Scientist: The target is a nuclear transport factor 2 family protein from Bacillaceae: MIKESFHTVLIKHLDLMQNKDIIPFLQTISEQEDISVIMPNGRLISGYKDVAEFNKDWFADIDWSLSYQIIKEECTDEMGYAVVEIEYKDVDQNGNPYNKIYYLTLIFKKNNEKWLLVHDQNTFT

The starting minibinder is: MTREERVRELAEALTEKQAKKAAQYLLMAPPDGDEEIRELRAVYRLWGRLNAANPYRVRFYRD

Predicted starting complex, target first:
Amino acid sequence: MIKESFHTVLIKHLDLMQNKDIIPFLQTISEQEDISVIMPNGRLISGYKDVAEFNKDWFADIDWSLSYQIIKEECTDEMGYAVVEIEYKDVDQNGNPYNKIYYLTLIFKKNNEKWLLVHDQNTFT
Amino acid sequence: MTREERVRELAEALTEKQAKKAAQYLLMAPPDGDEEIRELRAVYRLWGRLNAANPYRVRFYRD
Repeated sequence: MIKESFHTVLIKHLDLMQNKDIIPFLQTISEQEDISVIMPNGRLISGYKDVAEFNKDWFADIDWSLSYQIIKEECTDEMGYAVVEIEYKDVDQNGNPYNKIYYLTLIFKKNNEKWLLVHDQNTFT
Repeated sequence: MTREERVRELAEALTEKQAKKAAQYLLMAPPDGDEEIRELRAVYRLWGRLNAANPYRVRFYRD
């Protein structure tokens, strides 16, 4: 039996995103209907199928990179959250490089002794 | 050249890879951004109609 702390799962989730390691990344998100993502432009993606498909497409893209810094995190026995500063680097449709700095809010719930992501929210700085 | 003509020309020239990059850029931009963002959104929407596609399966804000 492996019991990982909230902090350990938070770091794992972020490192897997940075490394674009899709299979273990999807194991850190809820497979229930309660998973949601809000994109920086305000678009909502809801449900495991749509979140997984979005991330599969996103991780397959070799052009972008990101780095992160955890600003704050807190948890109880049942829920945890983090605010994370992201620097995202990519190229536009013409191949011109750009970068964005934004905040990522992550909310996890503990279910059957496993911490799983249930909400991901992106906010412009 | 009119704005409509420019938008069509740009949309017809986009490859699927470029459209995916455009969609990602638009996700990373405010929905009521400057003229560059508004034009790119129009280009991407037209590209999607011409190709019956939406690479990231994400709805943009309504104008």

Colleague: All structures and outcomes here are computed predictions, so real binding may differ.

Scientist: What happens with the binder edits Leu27→Gln and Ala29→Tyr?

Colleague: Leu27 rests against target Met39 and Phe54 and shares a backbone hydrogen bond with Asn41; loop residue Ala29 grazes target Asn41 and Phe124. The variant scores far below the start, with no reliable pose. Polar glutamine may suit the oily patch poorly, or tyrosine may crowd the loop.

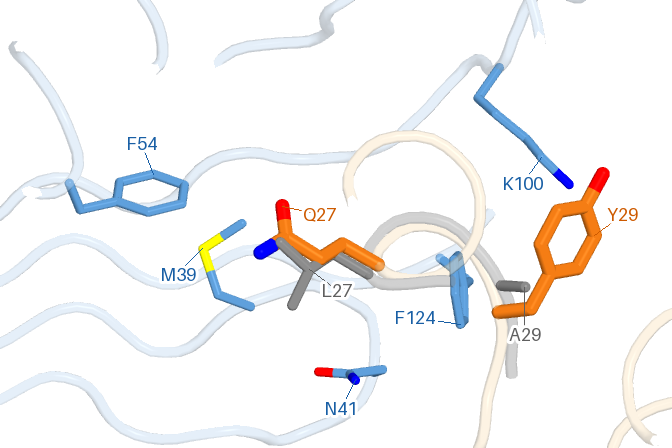
Leu27→Gln and Ala29→Tyr overlaid on the earlier pose near target Met39, Asn41 and Phe54, with old side chains gray, new ones orange and target residues blue. Each close-up shows one of several predicted models, with close polar atoms joined by dashes; the text follows the consensus of the predictions, so the two can differ.

Scientist: What about Lys21→Ala with Tyr61→Leu?

Colleague: Lys21, in helix 2, forms salt bridges with target Asp61, Asp63 and Asp90; Tyr61 brushes target Asn41. Predicted binding is greatly reduced, and placement becomes uncertain. Removing the positive charge beside that acidic cluster is a plausible cause.

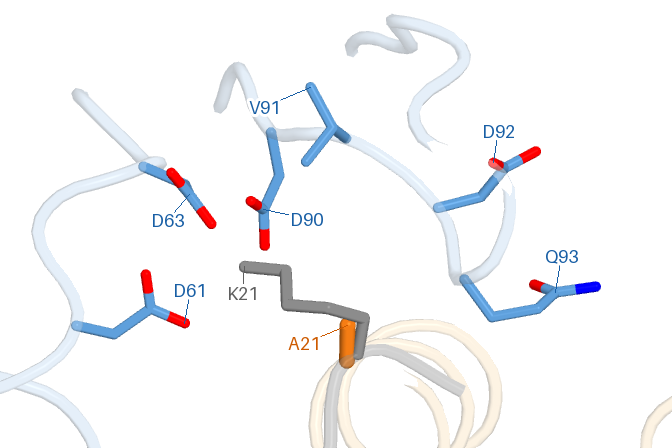
Lys21→Ala overlaid on the earlier pose near target Asp61, Asp63 and Asp90.

Scientist: And Leu27→Tyr with Leu40→Tyr?

Colleague: Leu27 covers target Met39 and Phe54, while Leu40, in helix 3, meets target Gln93. The pair is predicted to be harmful. Tyr27 keeps its partners and adds target Arg43, but Tyr40 only skims the surface, so looser packing there may contribute.

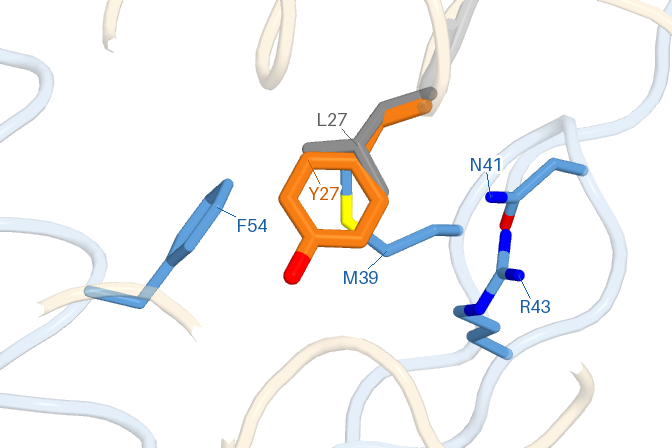
Leu27→Tyr beside target Met39, Asn41, Arg43 and Phe54.

Scientist: How do Ala29→Ser and Tyr61→Phe fare?

Colleague: Both original residues lightly touch target Asn41. This variant scores above the start and becomes the working design. Ser29 now also grazes target Lys100, and Phe61 grazes target Arg43. Binder Ala22 gains target Gln93, while Leu27 loses target Phe54. These shifts don't clearly explain the gain.

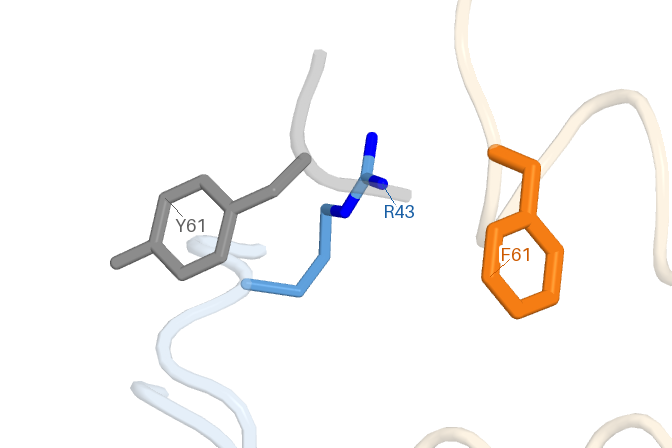
Tyr61→Phe near target Arg43, with the old binder overlaid on the new pose.

Scientist: What about Pro55→Ser with Phe60→Leu?

Colleague: Loop residue Pro55 has no lasting contact. Phe60, in helix 4, touches target Phe54 and makes a backbone hydrogen bond to Arg43. Predicted binding is improved, and both edits carry forward. Ser55 stays unengaged, and Leu60 keeps the bond. Binder Lys20 pairs with target Asp57, Gln24 bonds to target Tyr88, and Leu27 regains target Phe54, though packing against target Trp58 is lost. Helix 2 may be settling more favorably.

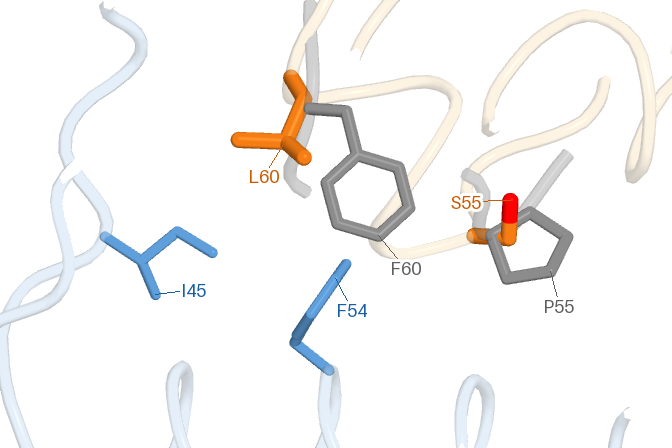
Phe60→Leu and Pro55→Ser with target Ile45 and Phe54.

Scientist: And Gln24→Trp with Tyr56→Ala?

Colleague: Gln24 hydrogen-bonds to target Tyr88; Tyr56 lies across target Ile45, Asp50, Glu53 and Phe54. The pair is predicted to destabilize the complex severely. Trp24 keeps the bond and adds aromatic packing, but Ala56 loses contact and binder Lys20 loses its salt bridge. Alanine is probably too small for that patch.

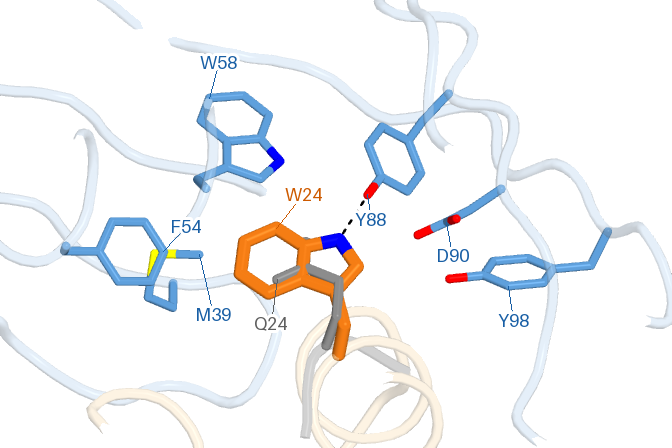
Gln24→Trp among target Phe54, Trp58 and Tyr88.

Scientist: What do Lys21→Gly and Tyr56→Asn do?

Colleague: Lys21 engages the acidic cluster, and Tyr56 the patch around target Ile45. This trial scores far below the working design. Gly21 forms no salt bridges, and Asn56 holds only target Glu53. Lost charge, reduced packing and glycine's flexibility in a helix likely outweigh a new bridge from binder Lys17 to target Asp63.

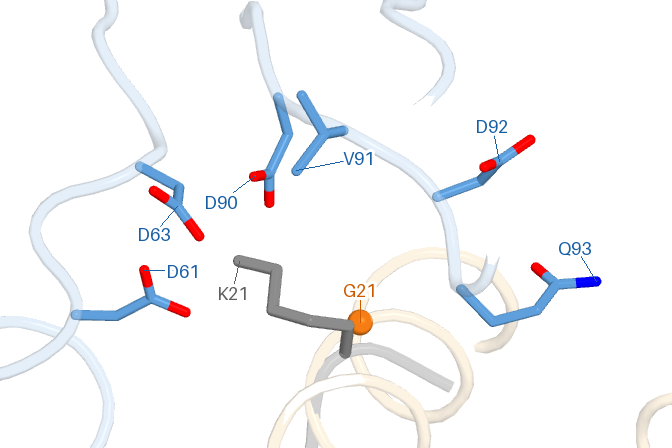
Lys21→Gly facing target Asp61, Asp63 and Asp90.

Scientist: How about Gln24→Tyr with Leu60→Phe?

Colleague: Gln24 bonds to target Tyr88, and Leu60's backbone to target Arg43. The edits are predicted to be very damaging, leaving no dependable pose. Since earlier designs accommodate Phe60, the bulky Tyr24 is the likelier cause.

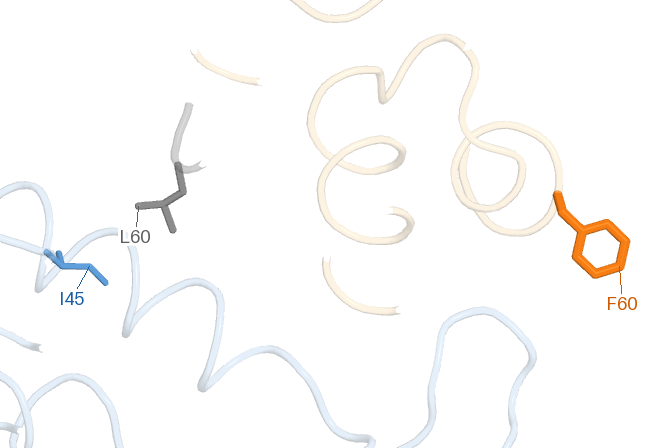
Leu60→Phe overlaid on the earlier pose near target Ile45.

Scientist: And Gln18→Thr with Met28→Gly?

Colleague: Gln18 touches target Gln93. Met28 nestles among target Pro40, Tyr88, Lys100 and Tyr102. Predicted binding is sharply reduced, and the binder cannot be placed reliably. Glycine presumably empties that largely hydrophobic pocket, though Thr18 could also weaken the helix.

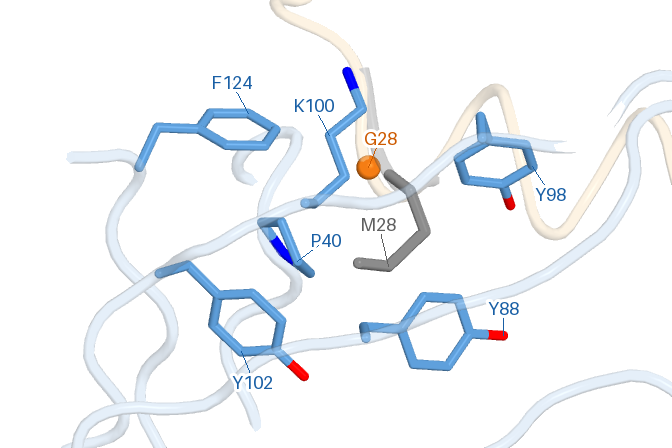
Met28→Gly overlaid on the earlier pose among target Pro40, Tyr88, Lys100 and Tyr102.

Scientist: What about Met28→Arg with Ser29→Lys?

Colleague: Met28 fills that pocket, while Ser29 skims target Asn41, Lys100 and Phe124. The pair is predicted to be highly harmful, with no clear binding arrangement. Burying arginine is costly, and target Lys100 may repel both new charges.

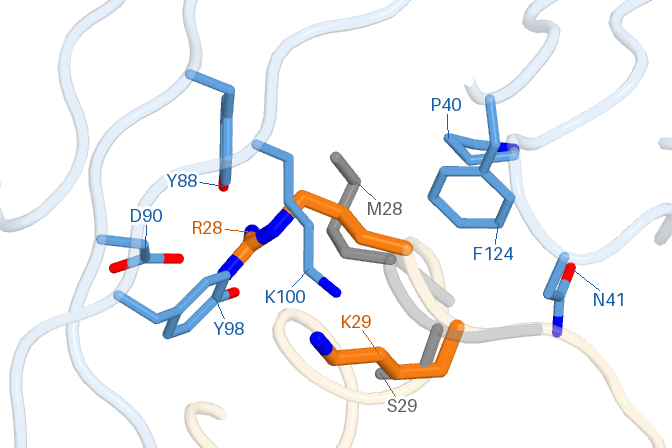
Met28→Arg and Ser29→Lys overlaid on the earlier pose near target Pro40, Tyr88 and Lys100.

Scientist: How do Tyr25→Leu and Tyr56→His fare?

Colleague: Tyr25 leans on target Asp92 and Tyr98; Tyr56 covers the target's Ile45 patch. The variant scores below the working design. Leu25 retains only target Tyr98, and His56 has no steady partner, suggesting that both sites lose useful packing.

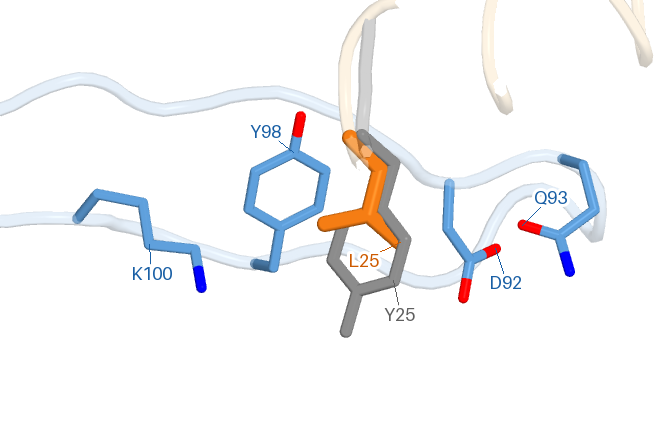
Tyr25→Leu beside target Asp92 and Tyr98.

Scientist: And Gln18→Tyr with Pro31→Tyr?

Colleague: Gln18 meets target Gln93, and loop residue Pro31 meets target Asn41. These edits are predicted to destabilize the complex greatly, and no trustworthy pose emerges. Proline's rigidity may shape the loop, or either ring may be too large.

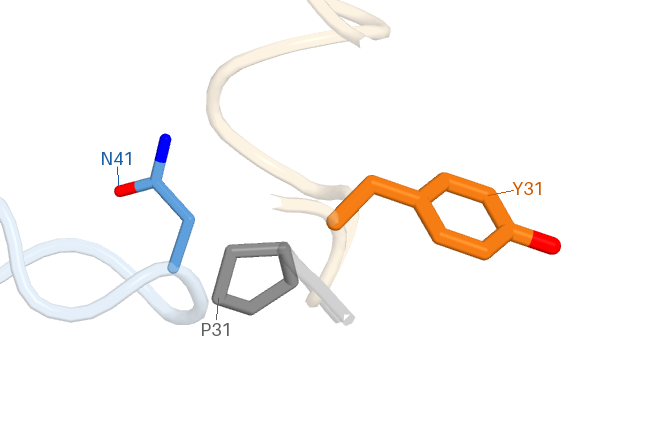
Pro31→Tyr beside target Asn41.

Scientist: What about Gln24→Trp with Pro31→His?

Colleague: Gln24 bonds to target Tyr88, while Pro31 sits against target Asn41. Predicted binding is reduced. Trp24 contacts target Phe54, Asp57 and Trp58 and bonds to Asp61 instead. His31 disengages, and binder Leu27 loses its backbone bond to target Asn41. As with the earlier Trp24 variant, binder Lys20 loses its salt bridge, so the large ring may displace helix 2.

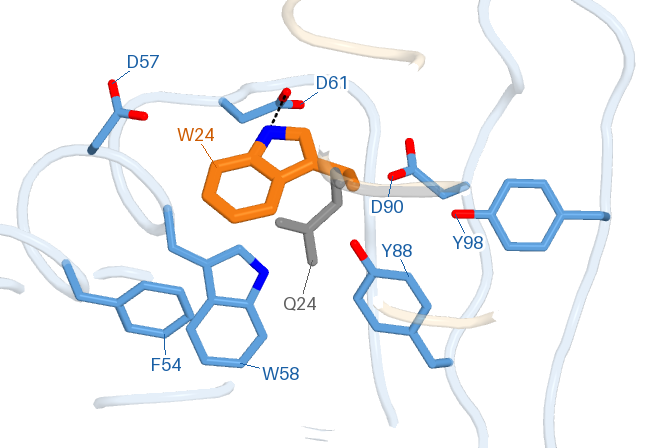
Gln24→Trp among target Phe54, Asp57, Trp58 and Asp61.

Scientist: What do Lys17→His and Arg57→Met do?

Colleague: Lys17 grazes target Asp63; Arg57 forms a salt bridge with target Asp57. Predicted binding is essentially unchanged, and the working design stays. Met57 lies against target Phe54, perhaps offsetting the salt bridges lost from binder positions 57 and 20.

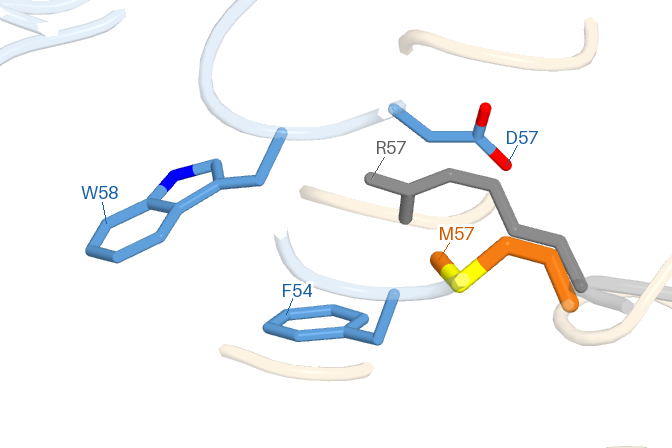
Arg57→Met near target Phe54, Asp57 and Trp58.

Scientist: And Gln24→Leu with Arg57→His?

Colleague: Gln24 and Arg57 make polar links to target Tyr88 and Asp57, respectively. This trial scores far below the working design and lacks a convincing pose. Arg57 appears replaceable, so the loss of Gln24's polar group is the stronger suspect, although histidine may contribute.

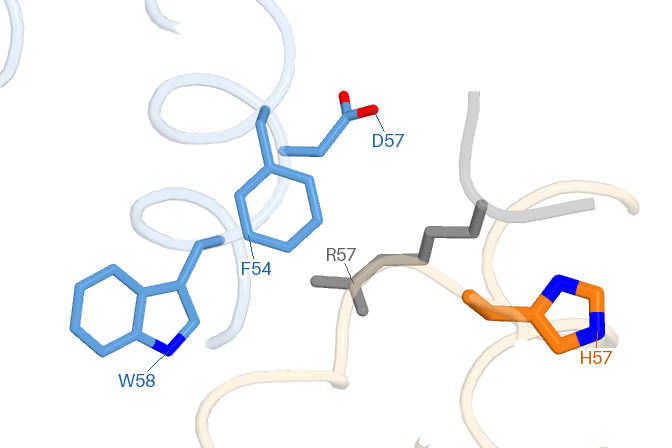
Arg57→His overlaid on the earlier pose near target Phe54, Asp57 and Trp58.

Scientist: How about Ala22→Val with Tyr56→Val?

Colleague: Ala22 touches target Gln93; Tyr56 spans target Ile45, Asp50, Glu53 and Phe54. The pair is predicted to be advantageous and joins the working design. Both valines keep those partners, Val56 adds a backbone hydrogen bond to target Glu53, and binder Arg59 pairs with target Asp50. A compact hydrophobic side chain may let helix 4 sit closer, though neither edit is isolated.

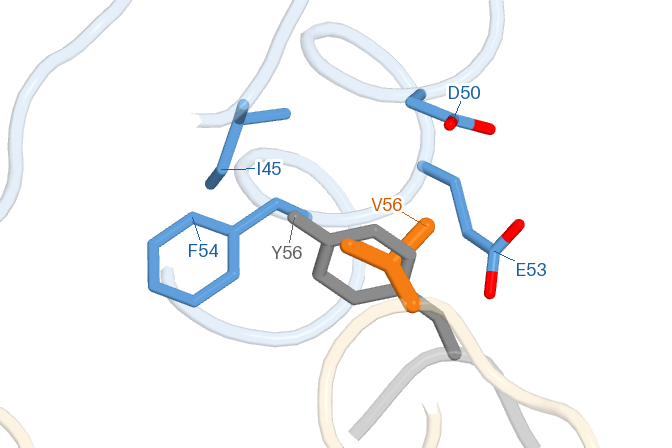
Tyr56→Val against target Ile45, Asp50, Glu53 and Phe54.

Scientist: And Lys21→Arg with Leu40→Phe?

Colleague: Lys21 bridges target Asp61, Asp63 and Asp90, while Leu40 now just brushes target Gln93. The combination is predicted to be damaging. Phe40 contacts Gln93 more fully, but Arg21 bridges only to target Asp63. Lysine's compact charged tip probably fits the cluster better.

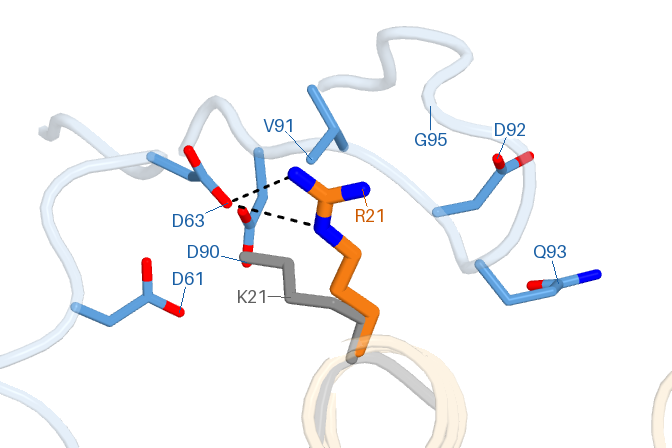
Lys21→Arg facing target Asp61, Asp63 and Asp90.

Scientist: Which design ranks highest overall?

Colleague: The one carrying Ala22→Val, Ala29→Ser, Pro55→Ser, Tyr56→Val, Phe60→Leu and Tyr61→Phe. It scores far above the start, with a confidently predicted interface: MTREERVRELAEALTEKQAKKVAQYLLMSPPDGDEEIRELRAVYRLWGRLNAANSVRVRLFRD

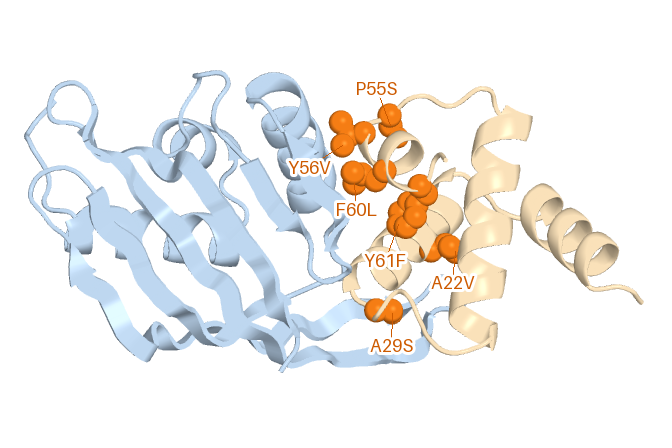
The final complex, with the target pale blue, the binder pale orange and side chains differing from the start as orange spheres.

Scientist: So what does this target want from a binder?

Colleague: Because edits come in pairs, individual preferences are inferences. On helix 2, the predictions favor lysine at 21 for the acidic cluster, glutamine at 24 for target Tyr88, and tyrosine at 25 against target Tyr98. They also favor hydrophobic Leu27 over target Met39 and Phe54, Met28 in the tyrosine-lined pocket, and Pro31 in the following loop. On helix 4, they favor compact, hydrophobic Val56 and Leu60 near target Ile45. Binder Lys20, Arg57 and Arg59 add salt bridges, though those to target Asp57 seem replaceable.

The predictions disfavor replacing Lys21, even with arginine; aromatics or leucine at 24; glutamine at 27; glycine or positive charge at 28; large residues at 29; and alanine, asparagine or histidine at 56.